Designing a nanobody against a clostridial YozE SAM-like protein

The target is a YozE SAM-like domain-containing protein from Clostridia, possibly just one domain of it. The site is a partly helical surface with flanking loops.

Target sequence: MTVTQEKRRLKMLFYTWMIKNHLKDNSAKGLLARSMKAEGNGFPKRRRLKTLVGYLEHRGASQEVMDALVECWEEYENHERESHRTEAG

Starting nanobody: QVQLVETGGGLVQPGGSLKLSCAASGSISSINLMGWYRQAPGKQRELVATMISNGDTDSEDSVKGRFTISRDNAKNTVYLQMNSLKPEDTAVYYCNAIILAHGIGEYWGQGTQVTVSS

The two are predicted to dock like this:
């Protein structure tokens, strides 16, 4: 009986993680989260950091927002790494 | 260029109600998000409620069930109905709008005072 990676399919998207963790922040991370929420389905939700950087640059995001993206992506990756290790154990 | 004007603040007794309004004017192409924040004395500004263009809403846990955000698209106006008010709700309430048509535009109103006191 093959144990399908059903738990891995529940991996939280960066978009969802940002809304949960930064939406209310009075900061550039908060502005990023609010802009993502405001865009909704138009935001590229299944993309990695490099694509998101290019996307936001084309949108005219400020350097503060771009820095916040990189910081938040690192937070998200760490969170997903810890969650993955816990489930695998 | 977008301008936000809040109205409806005031003094109210605990348990009372207020309805805040935020009218948007100026070059309004498409507002992607409107919302309400508040700032109590000595505290950081915090999010109260948001509504995105498709009508989906979200609100902070402490106000869920008591505050309701709504919109009148014909008037480019968002409302915050505040019921069962508590002294802890005392703050300046700010309207916020995000427009994504050209870059990431965030706009704030000047704020309206809400005071809940006996």
């Amino acid at each position: 009986m093959t144990v399908t990676q059903e738990k891995r399919r529940l991996k939280m998207l960066f978009y969802t993680w940002m809304i949960k963790n930064h939406l209310k922040d009075n900061s550039a991370k908060g502005l990023l989260a609010r802009s993502m929420k405001a865009e909704g389905n138009g935001f590229p939700k299944r993309r990695r950091l490099k694509t998101l950087v290019g996307y936001l640059e084309h949108r005219g995001a400020s350097q503060e927002v771009m820095d916040a993206l990189v910081e938040c992506w690192e937070e998200y990756e760490n969170h997903e790494r810890e969650s993955h290790r816990t489930e695998a154990g | 260029q977008v301008q936000l004007v809040e109205t409806g603040g005031g003094l109210v007794q605990p348990g009372g109600s207020l309805k805040l309004s935020c009218a948007a004017s100026g070059s309004i192409s498409s507002i992607n998000l409107m919302g309400w924040y508040r700032q109590a004395p000595g505290k950081q500004r915090e999010l109260v409620a948001t509504m995105i263009s498709n009508g989906d809403t979200d609100s902070e846990d402490s106000v869920k069930g008591r505050f309701t955000i709504s919109r009148d698209n014909a008037k480019n106006t968002v409302y915050l109905q505040m019921n069962s008010l508590k002294p802890e709700d005392t703050a300046v309430y700010y309207c916020n709008a995000i427009i994504l048509a050209h870059g990431i535009g965030e706009y704030w109103g000047q704020g309206t005072q809400v005071t809940v006191s006996s």

The site includes the target's helical residues L31, R34, S35, K37, A38, E39, L56 and R59, and its loop residues L23, K24, N26, G60 and A61. The nanobody meets it with its three binding loops, CDR1 to CDR3, and part of its framework. Positions are numbered sequentially along each chain, with no antibody numbering scheme. Every structure and outcome here is a model's prediction, plausible but not verified by measurement.

Each round makes one or more replacements in the baseline, the best nanobody so far. The baseline changes only when a variant beats it.

1. What happens when the nanobody's CDR3 changes from E to Y at position 106? The replacement is predicted to be very harmful. The glutamate rests against the target's L31 and forms a salt bridge, a pairing of opposite charges, with the target's R34. With tyrosine, the model finds no reliable placement for the nanobody. Lost charge, added bulk or both could be responsible.

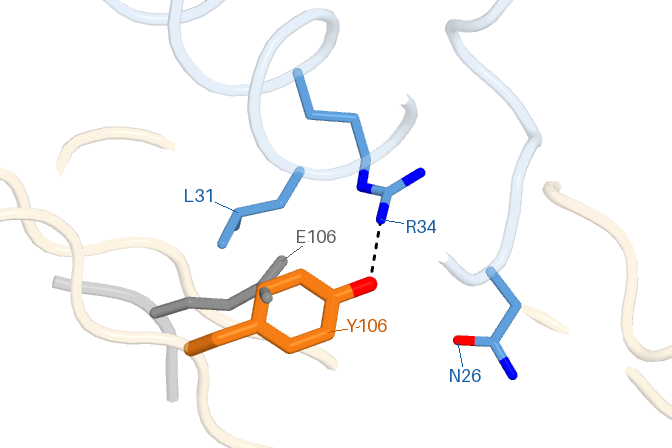
E to Y at position 106 near the target's N26, L31 and R34, with the old side chain gray, the new one orange and target residues blue. Dashes in these pictures mark polar contacts in a single prediction; the description keeps to bonds found in a majority of the models.

2. How does G to Y at position 103, also in CDR3, fare? Predicted binding is reduced. The glycine's backbone makes a hydrogen bond to the backbone of the target's R59, whereas the tyrosine variant has no dependable binding arrangement. Glycine allows close approaches and unusual backbone angles, which a large ring may prevent.

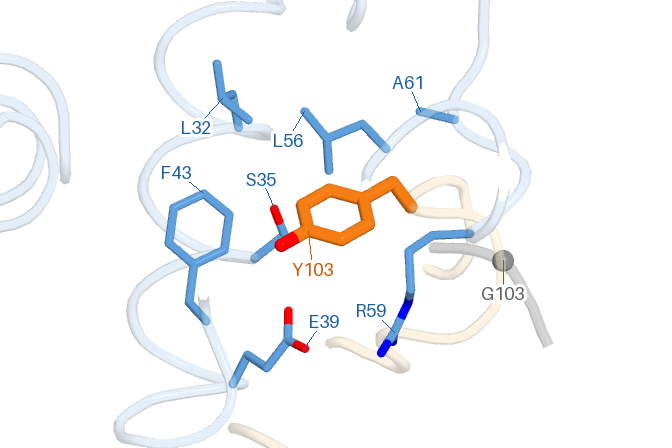
G to Y at position 103, laid onto the earlier design's pose, near the target's S35, E39, L56, R59 and A61.

3. What does N to F at position 32 do in CDR1? The variant is far inferior by the score. The asparagine lies against the target's A38, but with phenylalanine the complex cannot be modelled with confidence. A large hydrophobic ring may be hard to accommodate where a small polar side chain fits.

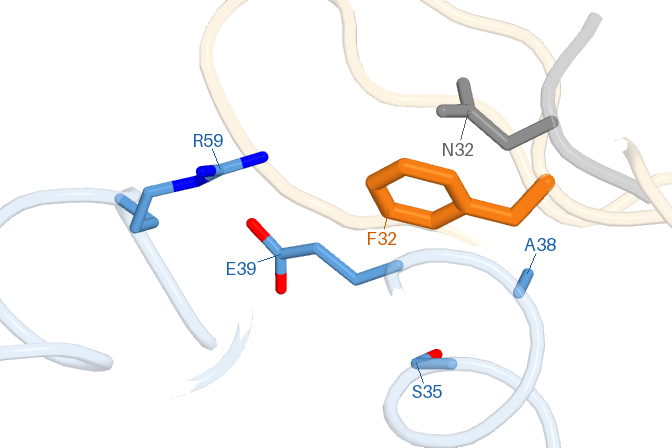
N to F at position 32, near the target's S35, A38, E39 and R59.

4. What comes of D to E at position 58, in CDR2? Predicted binding is essentially unchanged, and the baseline keeps aspartate. The aspartate only grazes the target's L23 and K37, while glutamate, one carbon longer, forms a salt bridge with that lysine. Charge pairs on a surface compete with water, which may be why this one brings no clear gain.

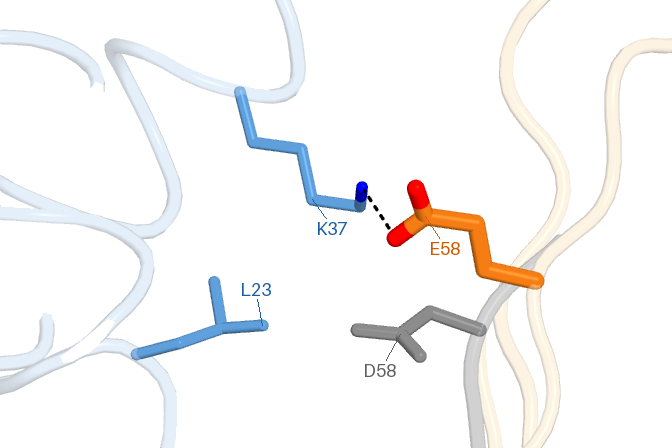
D to E at position 58, near the target's L23 and K37.

5. How does the nanobody respond to E to I at position 106? Predicted binding is sharply reduced. Isoleucine could in principle pack on the target's L31 as glutamate does, but it cannot pair with the target's R34, and no trustworthy pose emerges. With a ring and a branched hydrocarbon both faring badly, the missing charge becomes a likelier cause.

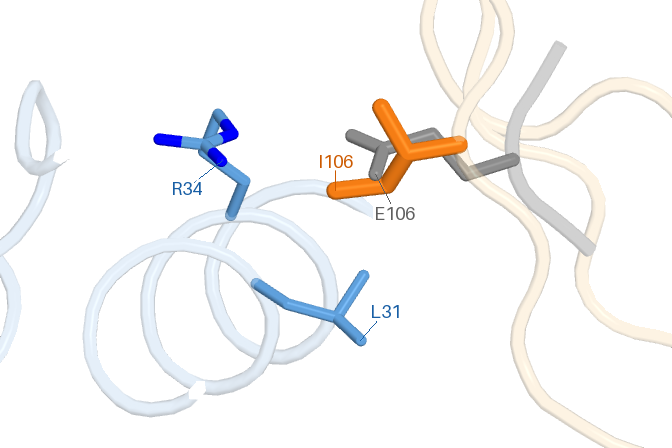
E to I at position 106, near the target's L31 and R34.

6. What is the effect of H to G at position 102, in CDR3? It is predicted to be harmless, though with no gain the baseline keeps histidine. The histidine just brushes the target's R59, and glycine makes no lasting contact. Elsewhere, the nanobody's L100 picks up the target's S35 and its N32 leaves the target's A38. The histidine ring appears to contribute little.

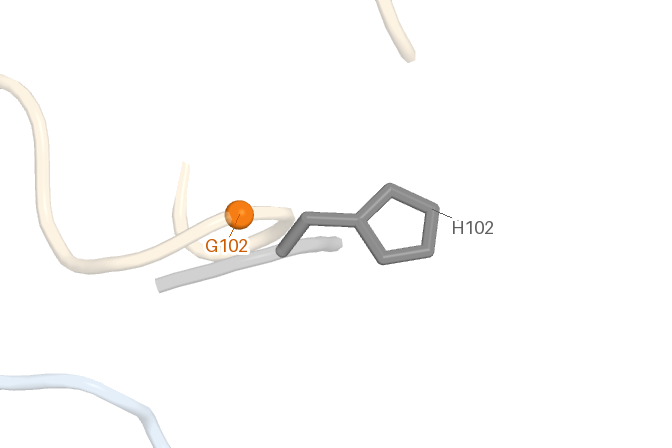
H to G at position 102, with no target residue close enough to draw.

7. What follows from I to V at position 52, in CDR2? This replacement is predicted to be helpful, and it enters the baseline. Isoleucine packs against the target's K37, while the shorter valine only skims the target's K37 and A38. The nanobody's D58 now forms a salt bridge with that lysine, and its framework R45 meets the target's N26. Its Y37 trades a hydrogen bond to the target's R34 for packing on the target's K24, which its L47 leaves. Removing one carbon may let the whole face settle differently.

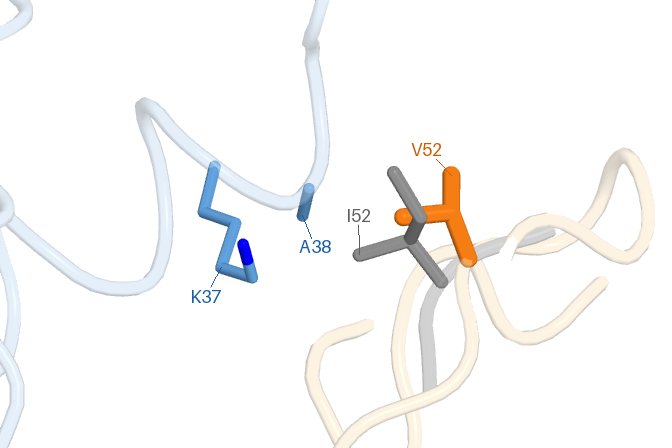
I to V at position 52, near the target's K37 and A38.

8. How do V to E at position 52, I to V at 98, G to H at 103 and I to L at 104 work together? The combination is inferior by the score. E52 has no stable contact, and the salt bridge from the nanobody's D58 disappears. In CDR3, V98 exchanges the target's R34 for S35, and H103 leans on the target's G60. L104 lets go of the target's L31 but gains a backbone hydrogen bond with the target's R59. No single replacement can be blamed.

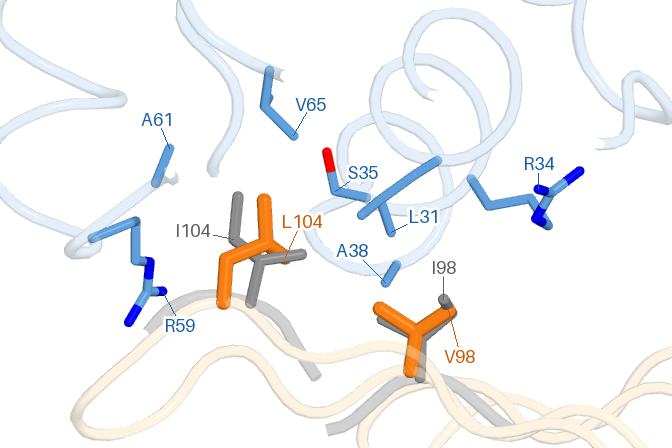
I to L at position 104 and I to V at 98, near the target's L31, R34, S35, A38, R59 and A61.

9. What about L to W at position 33 in CDR1, with V to D at 52, L to F at 100 and I to F at 104? Predicted binding is reduced. W33 adds the target's R34 to leucine's contacts with K37 and A38, while D52 stays as peripheral as valine. F100 covers more surface but lacks leucine's backbone hydrogen bond to the target's R59, and F104 swaps the target's L31 for R59. The nanobody's D58 again loses its salt bridge. The rings' broader contact apparently does not offset what the set gives up.

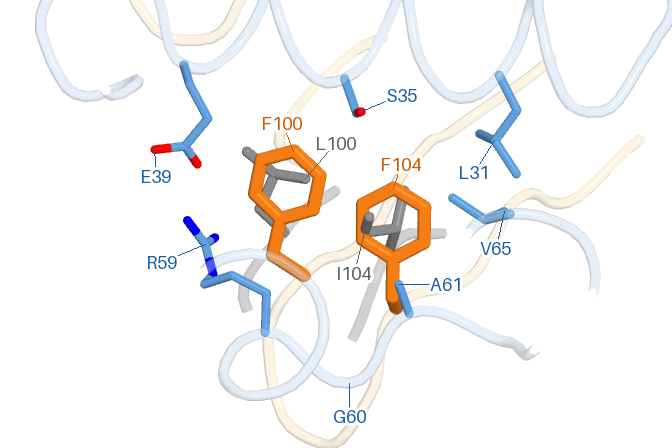
I to F at position 104 and L to F at 100, near the target's L31, S35, E39, R59 and A61.

10. How does L to Y at position 33 perform alone? It is predicted to be harmful. Leucine sits on the target's K37 and A38, whereas tyrosine sits on the target's R34 and A38. Three contacts gained in round 7 vanish, those with the target's K24 through the nanobody's Y37, N26 through its R45 and K37 through its D58. With these neighbours, the ring seems to unsettle the interface.

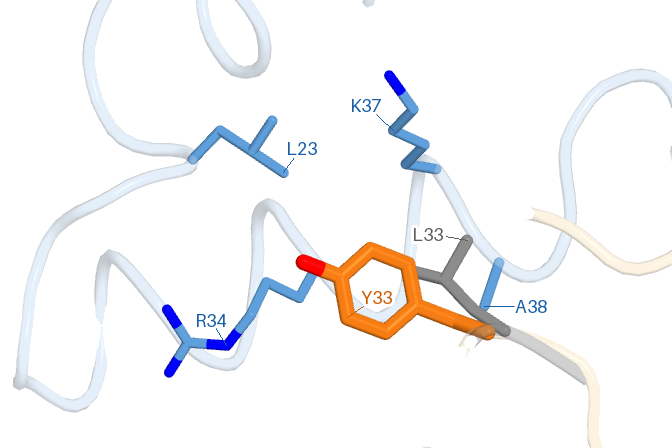
L to Y at position 33, near the target's L23, R34, K37 and A38.

11. What results from L to W at position 33, L to F at 100, G to P at 103 and I to F at 104? Predicted binding falls steeply. The original residues span the target from L31 and K37 to R59 and A61, but the variant has no convincing pose. It shares its three aromatic replacements with round 9, while keeping V52 and adding proline. Proline's rigid backbone may therefore deepen the loss, although it is not tested alone.

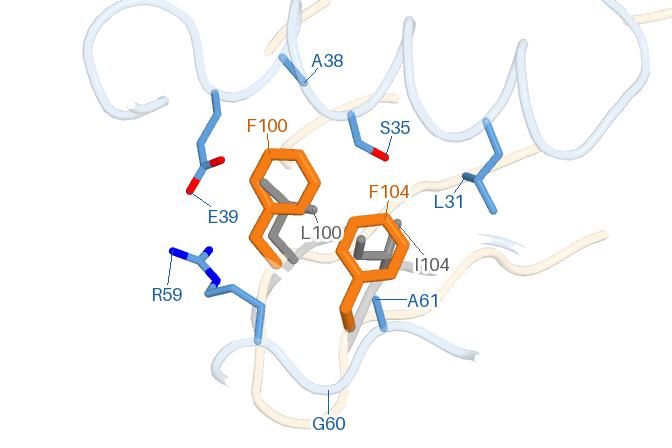
I to F at position 104 and L to F at 100, near the target's L31, S35, A38, E39, R59 and A61.

12. What does I to Y at position 104 do by itself? The variant is inferior by the score. Isoleucine packs on the target's L31, S35 and A61. Tyrosine keeps the last two and reaches the target's L56 and R59, but leaves L31, and framework contacts with the target's K24 and N26 also go. Leucine and phenylalanine here likewise miss the target's L31, suggesting that isoleucine's compact, branched shape suits the spot.

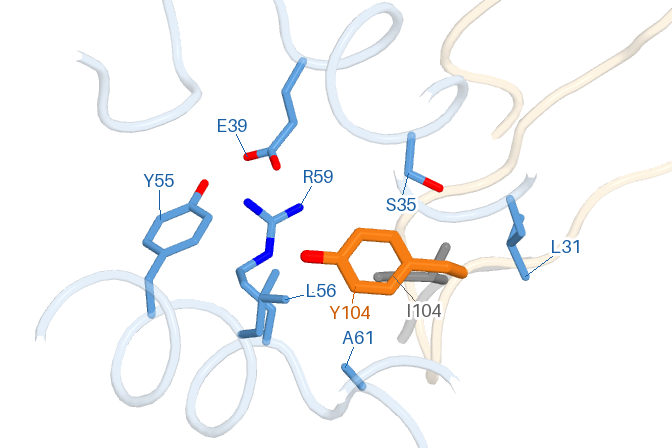
I to Y at position 104, near the target's L31, S35, L56, R59 and A61.

13. How does the set of N to V at position 32, D to Q at 58, G to N at 103 and I to L at 104 fare? It is predicted to be strongly harmful. The old residues touch the target's A38, pair with its K37 and line its surface around A61, but the variant's placement is too uncertain to read contacts from. The cause cannot be isolated, though positions 32, 103 and 104 have each been sensitive to a single replacement.

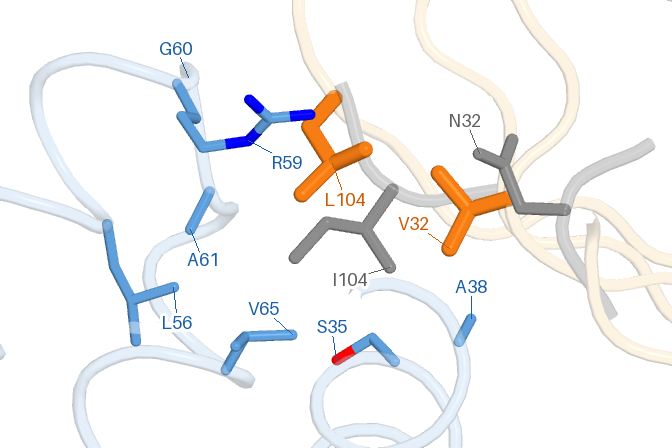
I to L at position 104 and N to V at 32, near the target's S35, A38, L56, R59 and A61.

14. What happens with E to Q at position 106? Predicted binding is reduced. Glutamine has nearly glutamate's shape and still packs on the target's L31, but it is neutral, and the salt bridge to the target's R34 is gone. The nanobody's Y37 makes a hydrogen bond to that arginine without making up the loss. This close comparison points to the value of the charge itself.

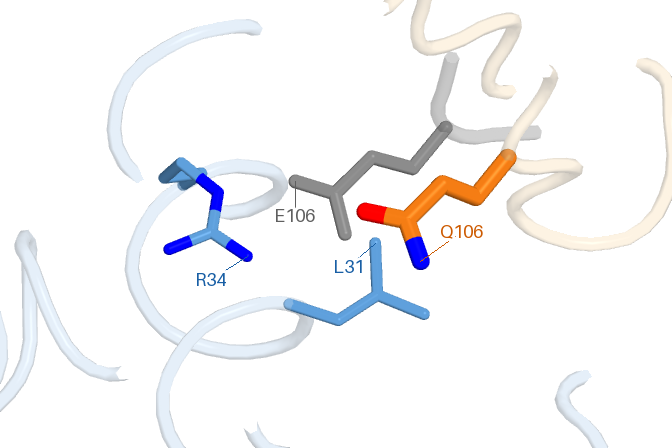
E to Q at position 106, near the target's L31 and R34.

15. What do L to Y at position 33, M to W at 34, D to S at 58 and I to V at 98 do together? The variant is superior by the score, and all four join the baseline. Y33 keeps leucine's hold on the target's K37 and A38 and adds L23 and R34. S58 makes a hydrogen bond to the target's K37 in place of the salt bridge, and V98 keeps the target's A38 while releasing R34. Like the methionine before it, the nanobody's W34 has no steady contact. Its Y37 gains a hydrogen bond to the backbone of the target's L23. Since tyrosine alone is harmful in round 10, its fit probably depends on these partners, perhaps because the smaller ones leave it room.

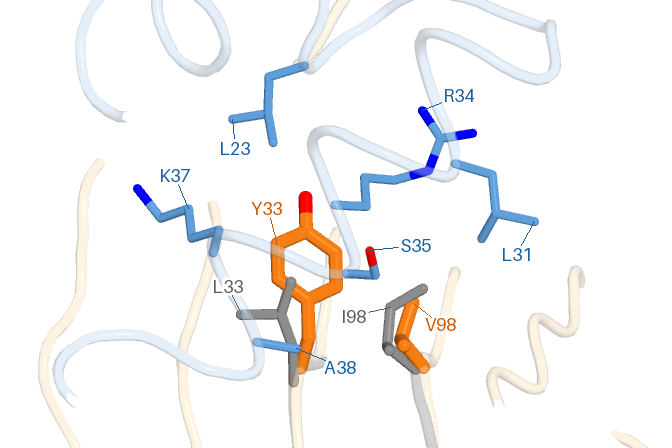
L to Y at position 33 and I to V at 98, near the target's L23, L31, R34, S35, K37 and A38.

16. How does Y to W at position 33 compare? Predicted binding is greatly reduced. Tryptophan retains the target's R34 and A38 but loses L23 and K37, and the nanobody's Y37 comes away from the target's L23 and K24. A new salt bridge from the nanobody's E60 to the target's K24 does not compensate. The wider double ring may force a less favorable seating.

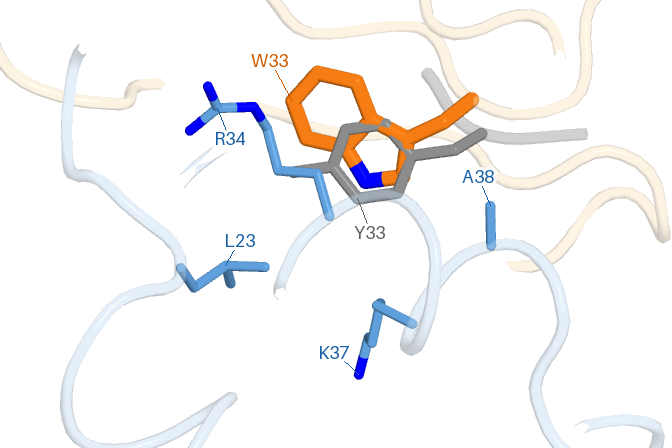
Y to W at position 33, near the target's L23, R34, K37 and A38.

17. What is the effect of G to N at position 105, in CDR3? Predicted binding is improved, and asparagine is carried into the baseline. Neither residue touches the target consistently. The nanobody's L100 gains the target's S35, while its N32 and V98 slip off the target's A38. These contacts do not explain the gain, though asparagine might steady the loop between the nanobody's I104 and E106.

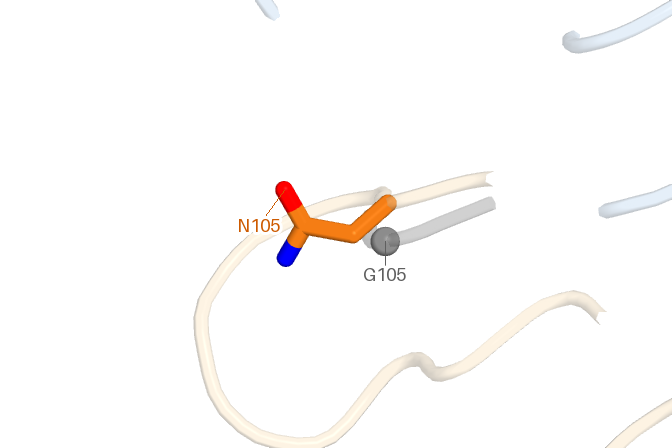
G to N at position 105, with no target residue close enough to draw.

18. What comes of E to S at position 106? The variant is far inferior by the score. Serine still touches the target's L31 but forms no salt bridge with the target's R34, and the nanobody's L100 loses its backbone hydrogen bond to the target's R59. The nanobody's N96 and V98 make new contacts with that R34, yet neutral partners seem a poor substitute for glutamate.

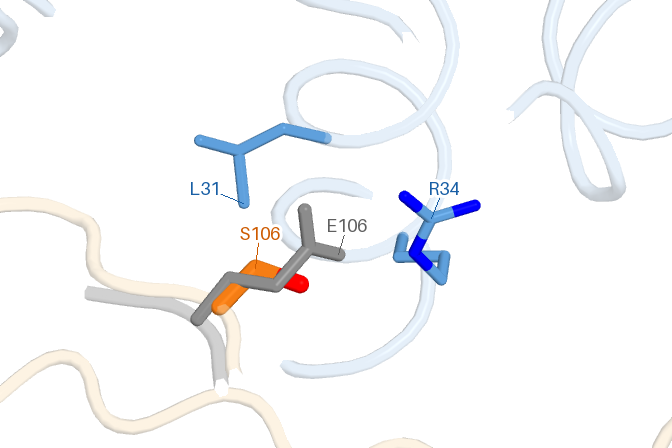
E to S at position 106, near the target's L31 and R34.

19. How do Y to W at position 33, V to D at 52, V to I at 98 and L to F at 100 combine? The set is predicted to be very harmful. W33 touches the same target residues as tyrosine, and I98 packs on the target's L31 and R34, but D52 loosens contact with the target's K37. F100 again lacks the backbone hydrogen bond to the target's R59, and the nanobody's Y37 loses the target's L23 and K24. Tryptophan is a likely contributor, given round 16, but the others may share the blame.

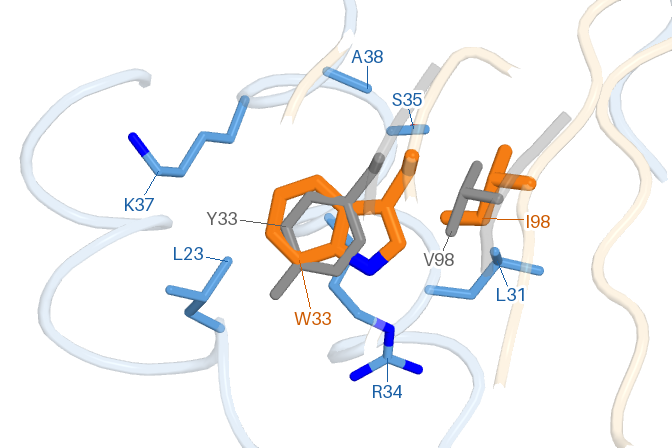
Y to W at position 33 and V to I at 98, near the target's L23, L31, R34, S35, K37 and A38.

The best design is the baseline from round 17. It is far superior to the start by the score, and its interface is modelled with confidence. It carries L to Y at position 33, M to W at 34, I to V at 52, D to S at 58, I to V at 98 and G to N at 105.

Final nanobody: QVQLVETGGGLVQPGGSLKLSCAASGSISSINYWGWYRQAPGKQRELVATMVSNGDTSSEDSVKGRFTISRDNAKNTVYLQMNSLKPEDTAVYYCNAVILAHGINEYWGQGTQVTVSS

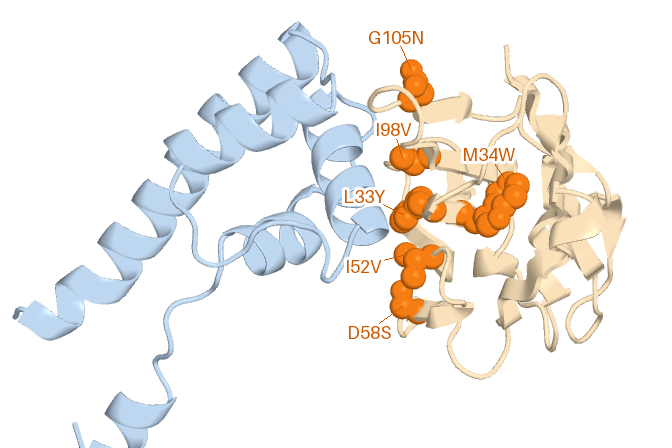
The final complex, with the target pale blue, the nanobody pale orange and side chains that differ from the start as orange spheres.

What does this target want from a binder? Most clearly, the predictions favor glutamate at nanobody position 106, packed on the target's L31 and paired with its R34. They also favor aliphatic side chains in CDR3, with I104 on the target's L31, S35 and A61, and L100 on the target's S35 and E39, its backbone hydrogen-bonded to the target's R59.

On the other side of the site, they favor a small valine at nanobody position 52 beside the target's K37. Tyrosine at position 33 spans the target's L23, R34, K37 and A38, but is favored only in the company of the nanobody's W34, S58 and V98. The framework's Y37 and L47 hold the target loop containing L23 and K24, and asparagine is preferred to glycine at nanobody position 105 despite making no steady contact.

The predictions argue against neutral residues at nanobody position 106, tryptophan at 33, and aromatic rings at 32, 103 or 104. Acids at 52 and phenylalanine at 100 appear only in inferior combinations, so the case against them is less direct. Extra bulk or an extra salt bridge is not enough to raise predicted binding, and each replacement has to be judged with its neighbours.